Changing a nanobody against the putative HAD-hydrolase yfnB, one residue at a time

The target is yfnB, a putative HAD-hydrolase from Lachnospiraceae. The site is a mostly helical surface with adjoining loops, where a proline and a methionine sit among polar and charged residues.

Target sequence, possibly a single domain: MCQLYQTSLGEDCTPIHDALRVCSILHERGYKVSIITNGRSTTQHSRLSHSELTPMISDLFISEELGCQKPKKEFFDAVFSKLQISVSKALVIGDSLTSDIIGGIQYGIDTCWFNPNGSDNTMSQAPTYEIKQLSELLSIL

Starting nanobody: EVQLVESGGGLVQTGDSLRLSCAASGSNIDIPLMAWFRQAPGKQRELVARVWRNGNIDYADFAKVRFTISRDTAKQTVYLQMSSLRPEDTAVYYCAVVANYRSYWGQGTQVTVSS

Modelled complex:
């Protein structure tokens, strides 16, 4: 059982206590957490290396290293090739409608929109789930 | 505060085995995760293996066959048994633990594998 998780961890660790707790409990329930991100290799590795979440992350997928980016199909092809799981066993969690959520929907992955500010969904398609706090994942999963 | 004491690194030959250990100390700590990472010169730090409190283990692809991670819960110690060592395994190996909603890192122990 595997779960994809996208976050700005290398830049801001302010909600780190909640993220560490949520990731630990999800692992006990049989989930794995990976990061998918559009960005430069050096920047994203530095951001993760400064994050308290580093030991809990299974994989870090960076668009610069893959040569393609979200929401493109090729990005998710590379991710699932590495993870070796079926699409039906994954959940994309992210705050970006235009990269994370639309990318997941177009690829056929269940999606969870992290929407802490209560923004309106401007797409014609809806995510599978919408949350305002990471702890809500514990009720969904 | 959690303190980590790493040991077992050194200079070895290609084909040798080496056992790293890392003891975590602190009063009455719950440790959901213990792990080994490594960083070769000029490379990014990368996961080698990790072991969860429930006994689940994850290995990096390069480590699956040749390395074994284990933990001794009574001693709060994590081990990495490395076999069939190759020059590309040369790196600083870091112990990492997650405890008390924080991550803690050892100072690292050098492993050098000569050809």
């Amino acid at each position: 059982m595997c779960q994809l998780y996208q976050t700005s961890l290398g830049e801001d660790c302010t909600p780190i206590h909640d993220a560490l707790r949520v990731c630990s409990i999800l692992h006990e329930r049989g989930y794995k957490v990976s990061i998918i991100t559009n960005g430069r290799s050096t920047t994203q590795h530095s951001r993760l290396s400064h994050s308290e979440l580093t030991p809990m992350i299974s994989d870090l997928f960076i668009s610069e290293e893959l040569g393609c980016q979200k929401p493109k199909k090729e990005f998710f092809d590379a991710v699932f090739s590495k993870l070796q799981i079926s699409v039906s066993k994954a959940l994309v969690i992210g705050d970006s409608l235009t990269s994370d959520i639309i990318g997941g929907i177009q690829y056929g992955i269940d999606t969870c929109w992290f929407n802490p500010n209560g923004s309106d969904n401007t797409m014609s398609q809806a995510p599978t789930y919408e949350i305002k706090q990471l702890s809500e994942l514990l009720s969904i999963l | 505060e959690v303190q980590l004491v790493e040991s077992g690194g050194g200079l070895v030959q290609t084909g040798d085995s080496l056992r790293l250990s890392c003891a975590a100390s602190g009063s009455n700590i719950d440790i959901p995760l213990m792990a080994w990472f490594r960083q070769a010169p000029g490379k990014q730090r990368e996961l080698v293996a990790r072991v969860w409190r429930n006994g689940n283990i994850d290995y990096a692809d390069f480590a699956k066959v040749r390395f074994t991670i284990s933990r001794d819960t009574a001693k709060q110690t994590v081990y990495l048994q490395m076999s069939s060592l190759r020059p590309e395994d040369t790196a600083v190996y870091y112990c990492a633990v997650v405890a008390n909603y924080r991550s803690y890192w050892g100072q690292g122990t050098q492993v050098t594998v000569s050809s």

None of these binders has been made or tested, so all structures and outcomes are computed. Numbering runs sequentially along each chain, with no antibody scheme.

In the starting model, the nanobody uses its framework and all three CDR loops to cover target T54, P55 and M56 and their surroundings. Each variant makes one change to the baseline, the best design so far.

Variant 1. Changing S to Y at position 103, in CDR3, sharply decreases predicted affinity. The serine hydrogen-bonds to target E52 through both backbone and side chain, and rests against target P55. With tyrosine, the model finds no reliable pose, perhaps because the ring has too little room. S103 stays.

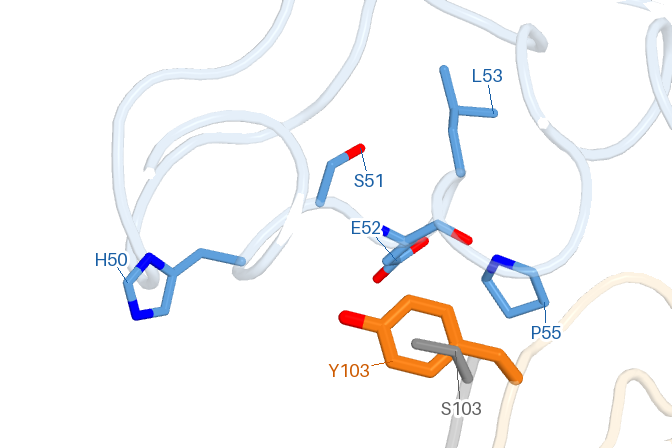
S to Y at position 103, with the old side chain in gray, the new one in orange, and target H50, S51, E52, L53 and P55 in blue. Throughout, dashed lines are the polar contacts of just the one model drawn; a bond that most other predictions lack is treated as absent in the text.

Variant 2. The calculations indicate that Y to Q at position 101, in CDR3, favors complex formation. Tyrosine lies against target H17 and R21, while glutamine keeps only R21. A smaller, flexible polar group may suit this polar patch, though the contacts alone don't explain the gain. Q101 joins the baseline.

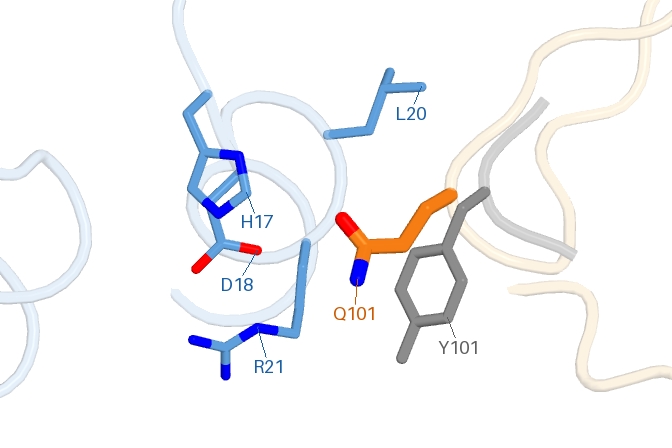
Y to Q at position 101, with target H17, D18, L20 and R21.

Variant 3. R to Y at position 50, in CDR2, is predicted to be strongly affinity-reducing. Arginine hydrogen-bonds to the target backbone at P55, M56 and I57, and also to S58. The tyrosine variant cannot be placed with confidence, plausibly because one hydroxyl cannot replace arginine's spread of hydrogen-bond donors. R50 stays.

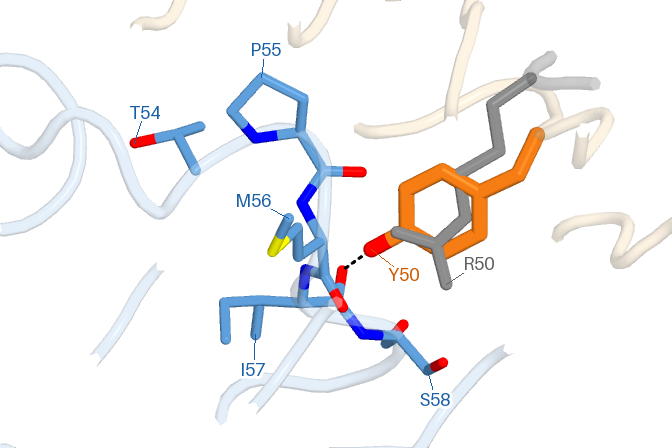
R to Y at position 50, with target T54 through S58.

Variant 4. If P to E at position 32, in CDR1, is tested, it is expected to come out ahead of the baseline. Proline only grazes target S24, whereas glutamate settles against it and forms a hydrogen bond. That bond seems to outweigh any repulsion from nearby target E28 and the loss of binder W52's hydrogen bond to target H27. E32 is carried forward.

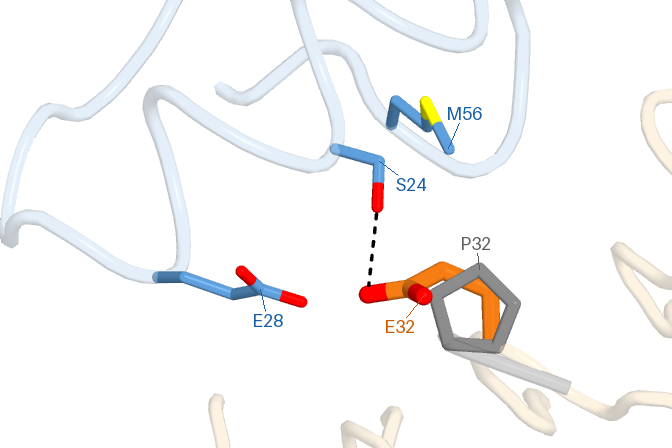
P to E at position 32, with target S24, E28 and M56.

Variant 5. With R to F at position 102, in CDR3, predicted affinity decreases. Both side chains merely brush target L20 and E52, and binder W52 even regains its hydrogen bond to target H27. The contacts leave the drop unexplained, although losing a positive charge near target E52 could matter. R102 stays.

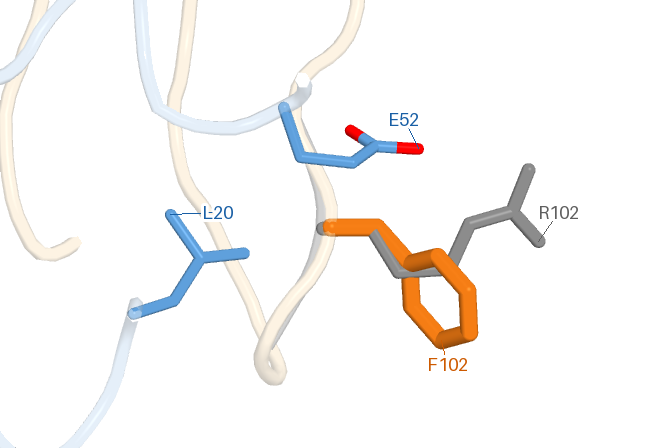
R to F at position 102, with target L20 and E52.

Variant 6. By calculation, L to M at position 33, in CDR1, disfavors complex formation. Leucine touches both target P55 and M56, but methionine touches only P55. Branched leucine probably fits this hydrophobic pair better. Gains elsewhere, a hydrogen bond from binder W52 to target H27 and packing of binder A96 against target P55, don't compensate. L33 stays.

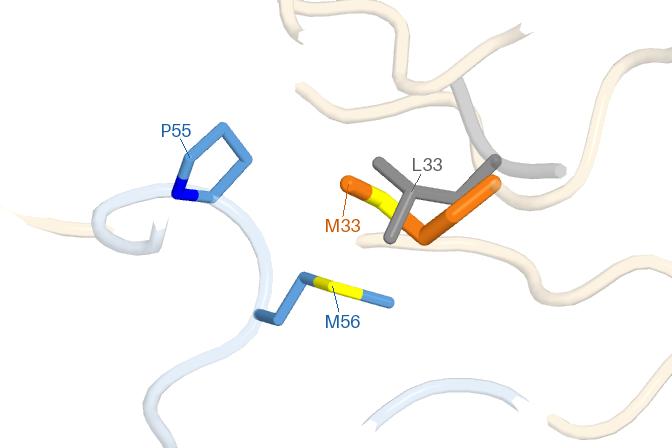
L to M at position 33, with target P55 and M56.

Variant 7. Q to E at position 101 rates as roughly affinity-neutral in the model. In the current baseline, glutamine only skims target L20 and R21, and glutamate leans on target H17 instead. This lightly engaged position appears to accept either amide or acid. The baseline keeps Q101.

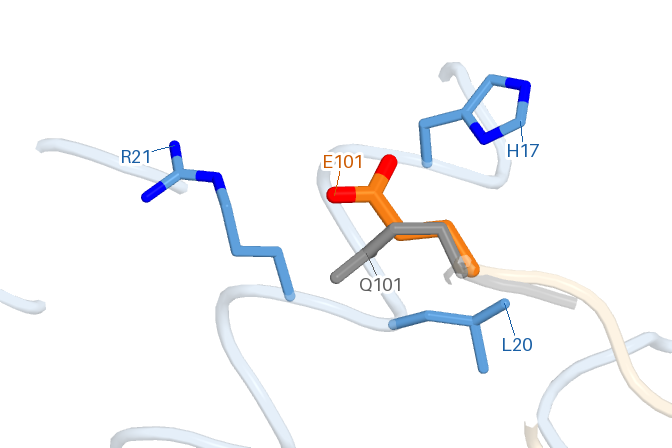
Q to E at position 101, with target H17, L20 and R21.

Variant 8. In a test, W to L at position 52, in CDR2, would be expected to fall far behind the baseline. Tryptophan spans target H27 and M56, while leucine reaches only H27. Binder N54 gains a hydrogen bond to the backbone of target E28, among other small shifts, but uncovering M56 likely costs more. W52 stays.

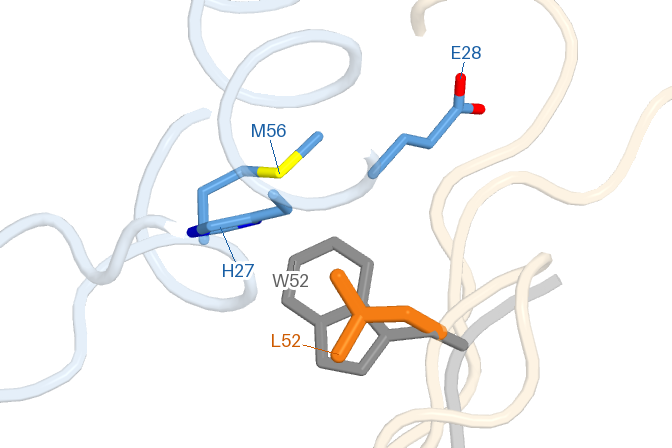
W to L at position 52, with target H27, E28 and M56.

Variant 9. Changing N to D at position 56, in CDR2, increases predicted affinity. Asparagine has no lasting contact with the target, but aspartate sits against target H27 and hydrogen-bonds to it. The two are nearly the same size, so the gain probably comes from the carboxylate being a stronger acceptor for histidine's ring NH. D56 enters the baseline.

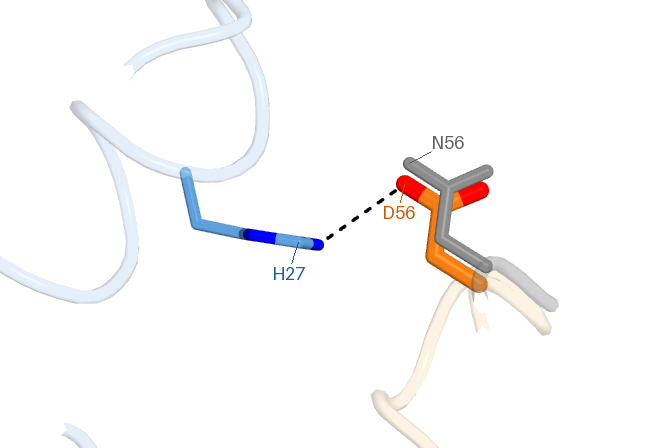
N to D at position 56, with target H27.

Variant 10. The calculations indicate that D to F at position 56 strongly disfavors the complex. Phenylalanine still touches target H27 but cannot make aspartate's hydrogen bond. Together with the asparagine result, this suggests that the polar bond is what makes the position useful. D56 stays.

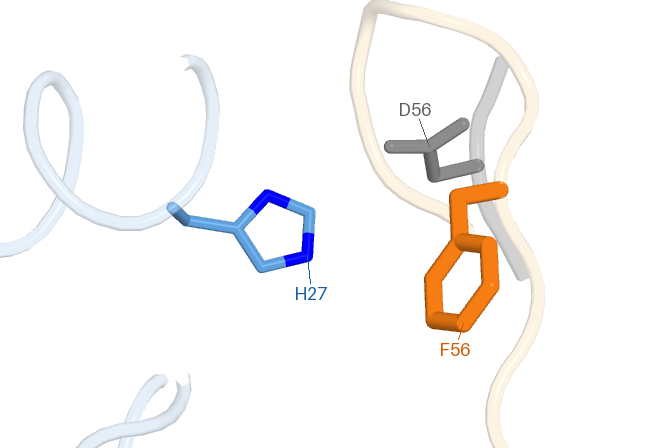
D to F at position 56, with target H27.

Variant 11. R to S at position 50 is computed to be strongly affinity-reducing. Here arginine hydrogen-bonds to target S58 and the backbone of P55 and I57, while lying against M56. Serine keeps none of this. Binder D56 also loses its bond to target H27, and a salt bridge gained between binder D58 and target K32 brings no rescue. Both arginine's reach and its donors seem to matter, and R50 stays.

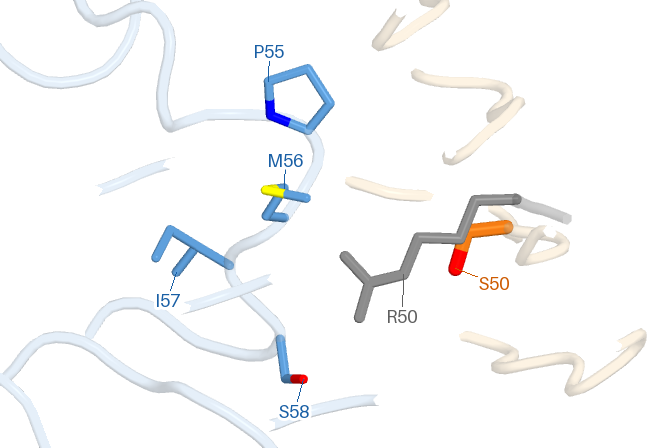
R to S at position 50, with target P55, M56, I57 and S58.

Variant 12. If tested, S to I at position 103 is expected to trail the baseline by a wide margin. Isoleucine remains in contact with target E52 and P55, but serine's hydrogen bonds to E52 vanish. Binder L33 also loses target M56, and binder W105 loses target P55, as though the added bulk disturbs neighboring packing. S103 stays.

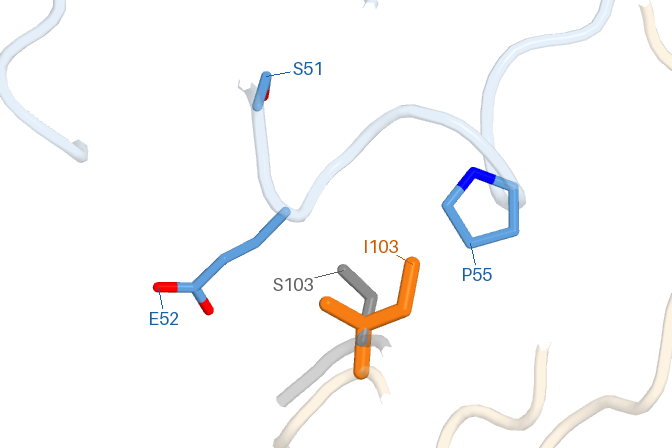
S to I at position 103, with target S51, E52 and P55.

Variant 13. With L to Y at position 33, predicted affinity falls steeply. Leucine nestles against target P55 and M56, whereas the tyrosine variant yields no trustworthy pose. There are no new contacts to interpret, but a large ring with a polar tip may crowd this hydrophobic spot. L33 stays.

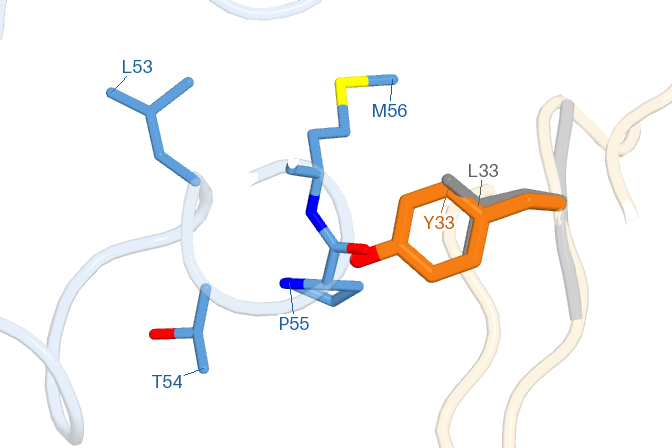
L to Y at position 33, laid onto the earlier design's pose, with target L53, T54, P55 and M56.

Variant 14. By calculation, R to K at position 102 is about neutral toward complex formation. Lysine, like arginine, makes only glancing contact with target L20 and E52. Since phenylalanine fares worse with the same contacts, a positive or simply water-friendly side chain may be preferred here. The baseline keeps R102.

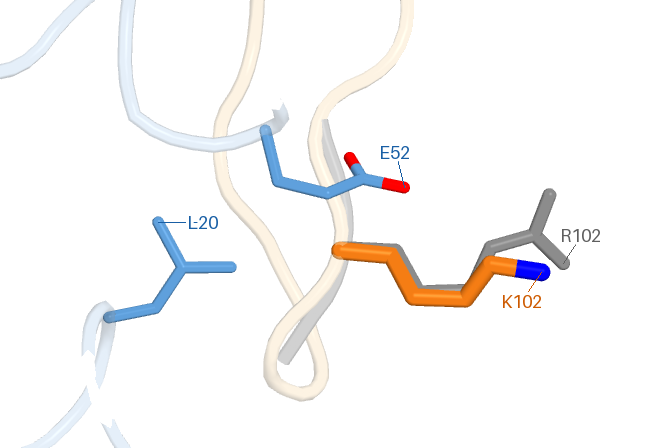
R to K at position 102, with target L20 and E52.

Variant 15. W to L at position 52, now with binder D56 present, is predicted to be strongly affinity-reducing. Leucine again keeps target H27 and loses target M56. Binder D56 also lets go of H27, and binder R50 loses its bond to the backbone of target I57. Salt bridges from binder R53 and D58 to target E28 and K32, respectively, don't make up the difference. W52 stays.

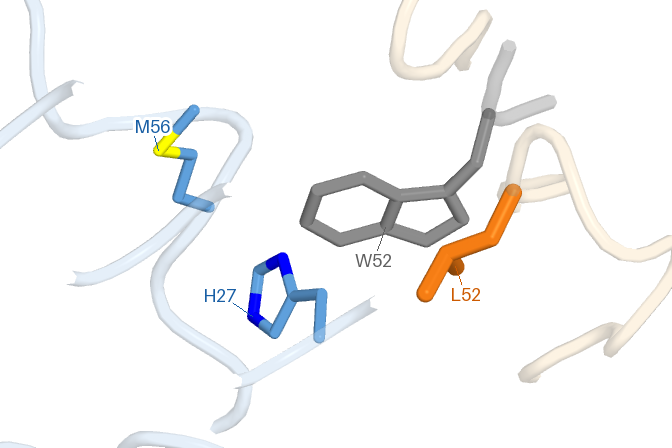
W to L at position 52, with target H27 and M56.

Variant 16. In a test, S to D at position 103 would be expected to land far behind the baseline. Aspartate still touches target E52 and P55, but it loses the hydrogen bonds to E52 and puts one negative charge beside another. Given the tyrosine and isoleucine results, the position seems to need a hydroxyl on a small side chain. S103 stays.

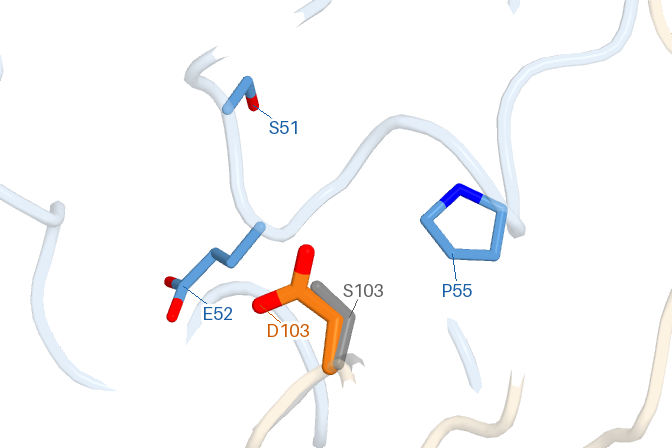
S to D at position 103, with target S51, E52 and P55.

Variant 17. Changing W to Y at position 52 greatly decreases predicted affinity. Tyrosine holds on to target H27 but, like leucine, misses target M56, and binder E32 no longer packs against target S24. Being aromatic is apparently not enough, and spanning H27 and M56 may take tryptophan's broader double ring. W52 stays.

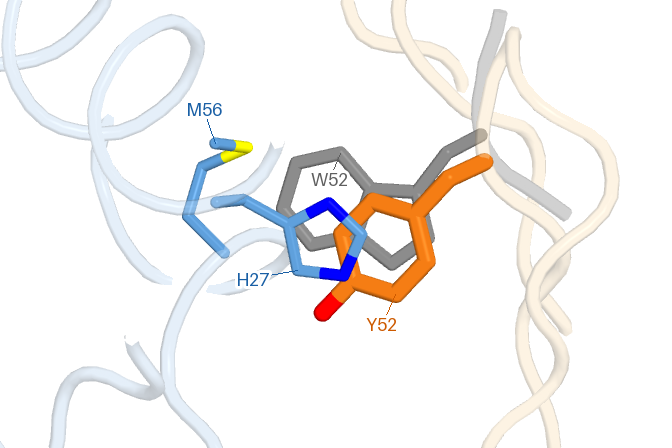
W to Y at position 52, with target H27 and M56.

The best design overall is variant 9, which carries P to E at position 32, N to D at position 56 and Y to Q at position 101. It is predicted to bind far better than the starting nanobody, and its interface is modelled with confidence.

Final sequence: EVQLVESGGGLVQTGDSLRLSCAASGSNIDIELMAWFRQAPGKQRELVARVWRNGDIDYADFAKVRFTISRDTAKQTVYLQMSSLRPEDTAVYYCAVVANQRSYWGQGTQVTVSS

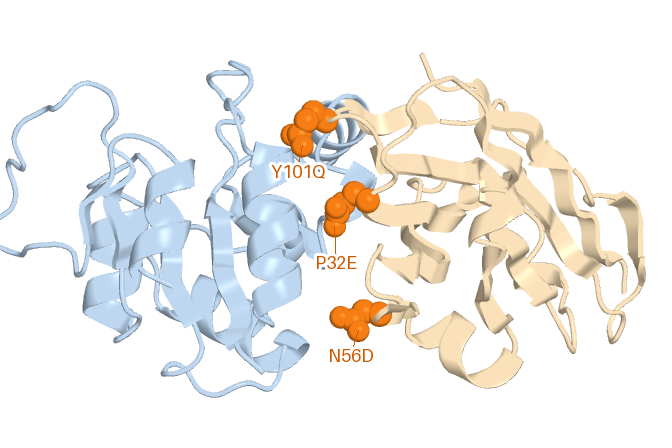
The whole final complex, with the target in pale blue, the binder in pale orange and the side chains that differ from the start as orange spheres.

So what does this target want? The predictions favor close hydrophobic cover over target P55 and M56, with leucine at binder position 33 and tryptophan at 52. Binder F37, A96, V98 and W105 share that patch, while binder Q44 and R45 meet target H45 and S49, though no variant probes those positions.

Around this core, the predictions favor well-matched hydrogen bonds. Binder R50 offers long-reaching donors to the target stretch from P55 to S58, and binder S103 offers a small hydroxyl to target E52. Acidic side chains at binder positions 32 and 56 engage target S24 and H27. The lightly engaged binder positions allow more choice, with Q or E at 101 and R or K at 102.

The predictions argue against the aromatic rings tried at binder positions 33, 50, 56, 101, 102 and 103, against shortening R50, and against a branched or acidic side chain at 103. They also disfavor giving up contact with target M56, even when a new hydrogen bond or salt bridge appears elsewhere.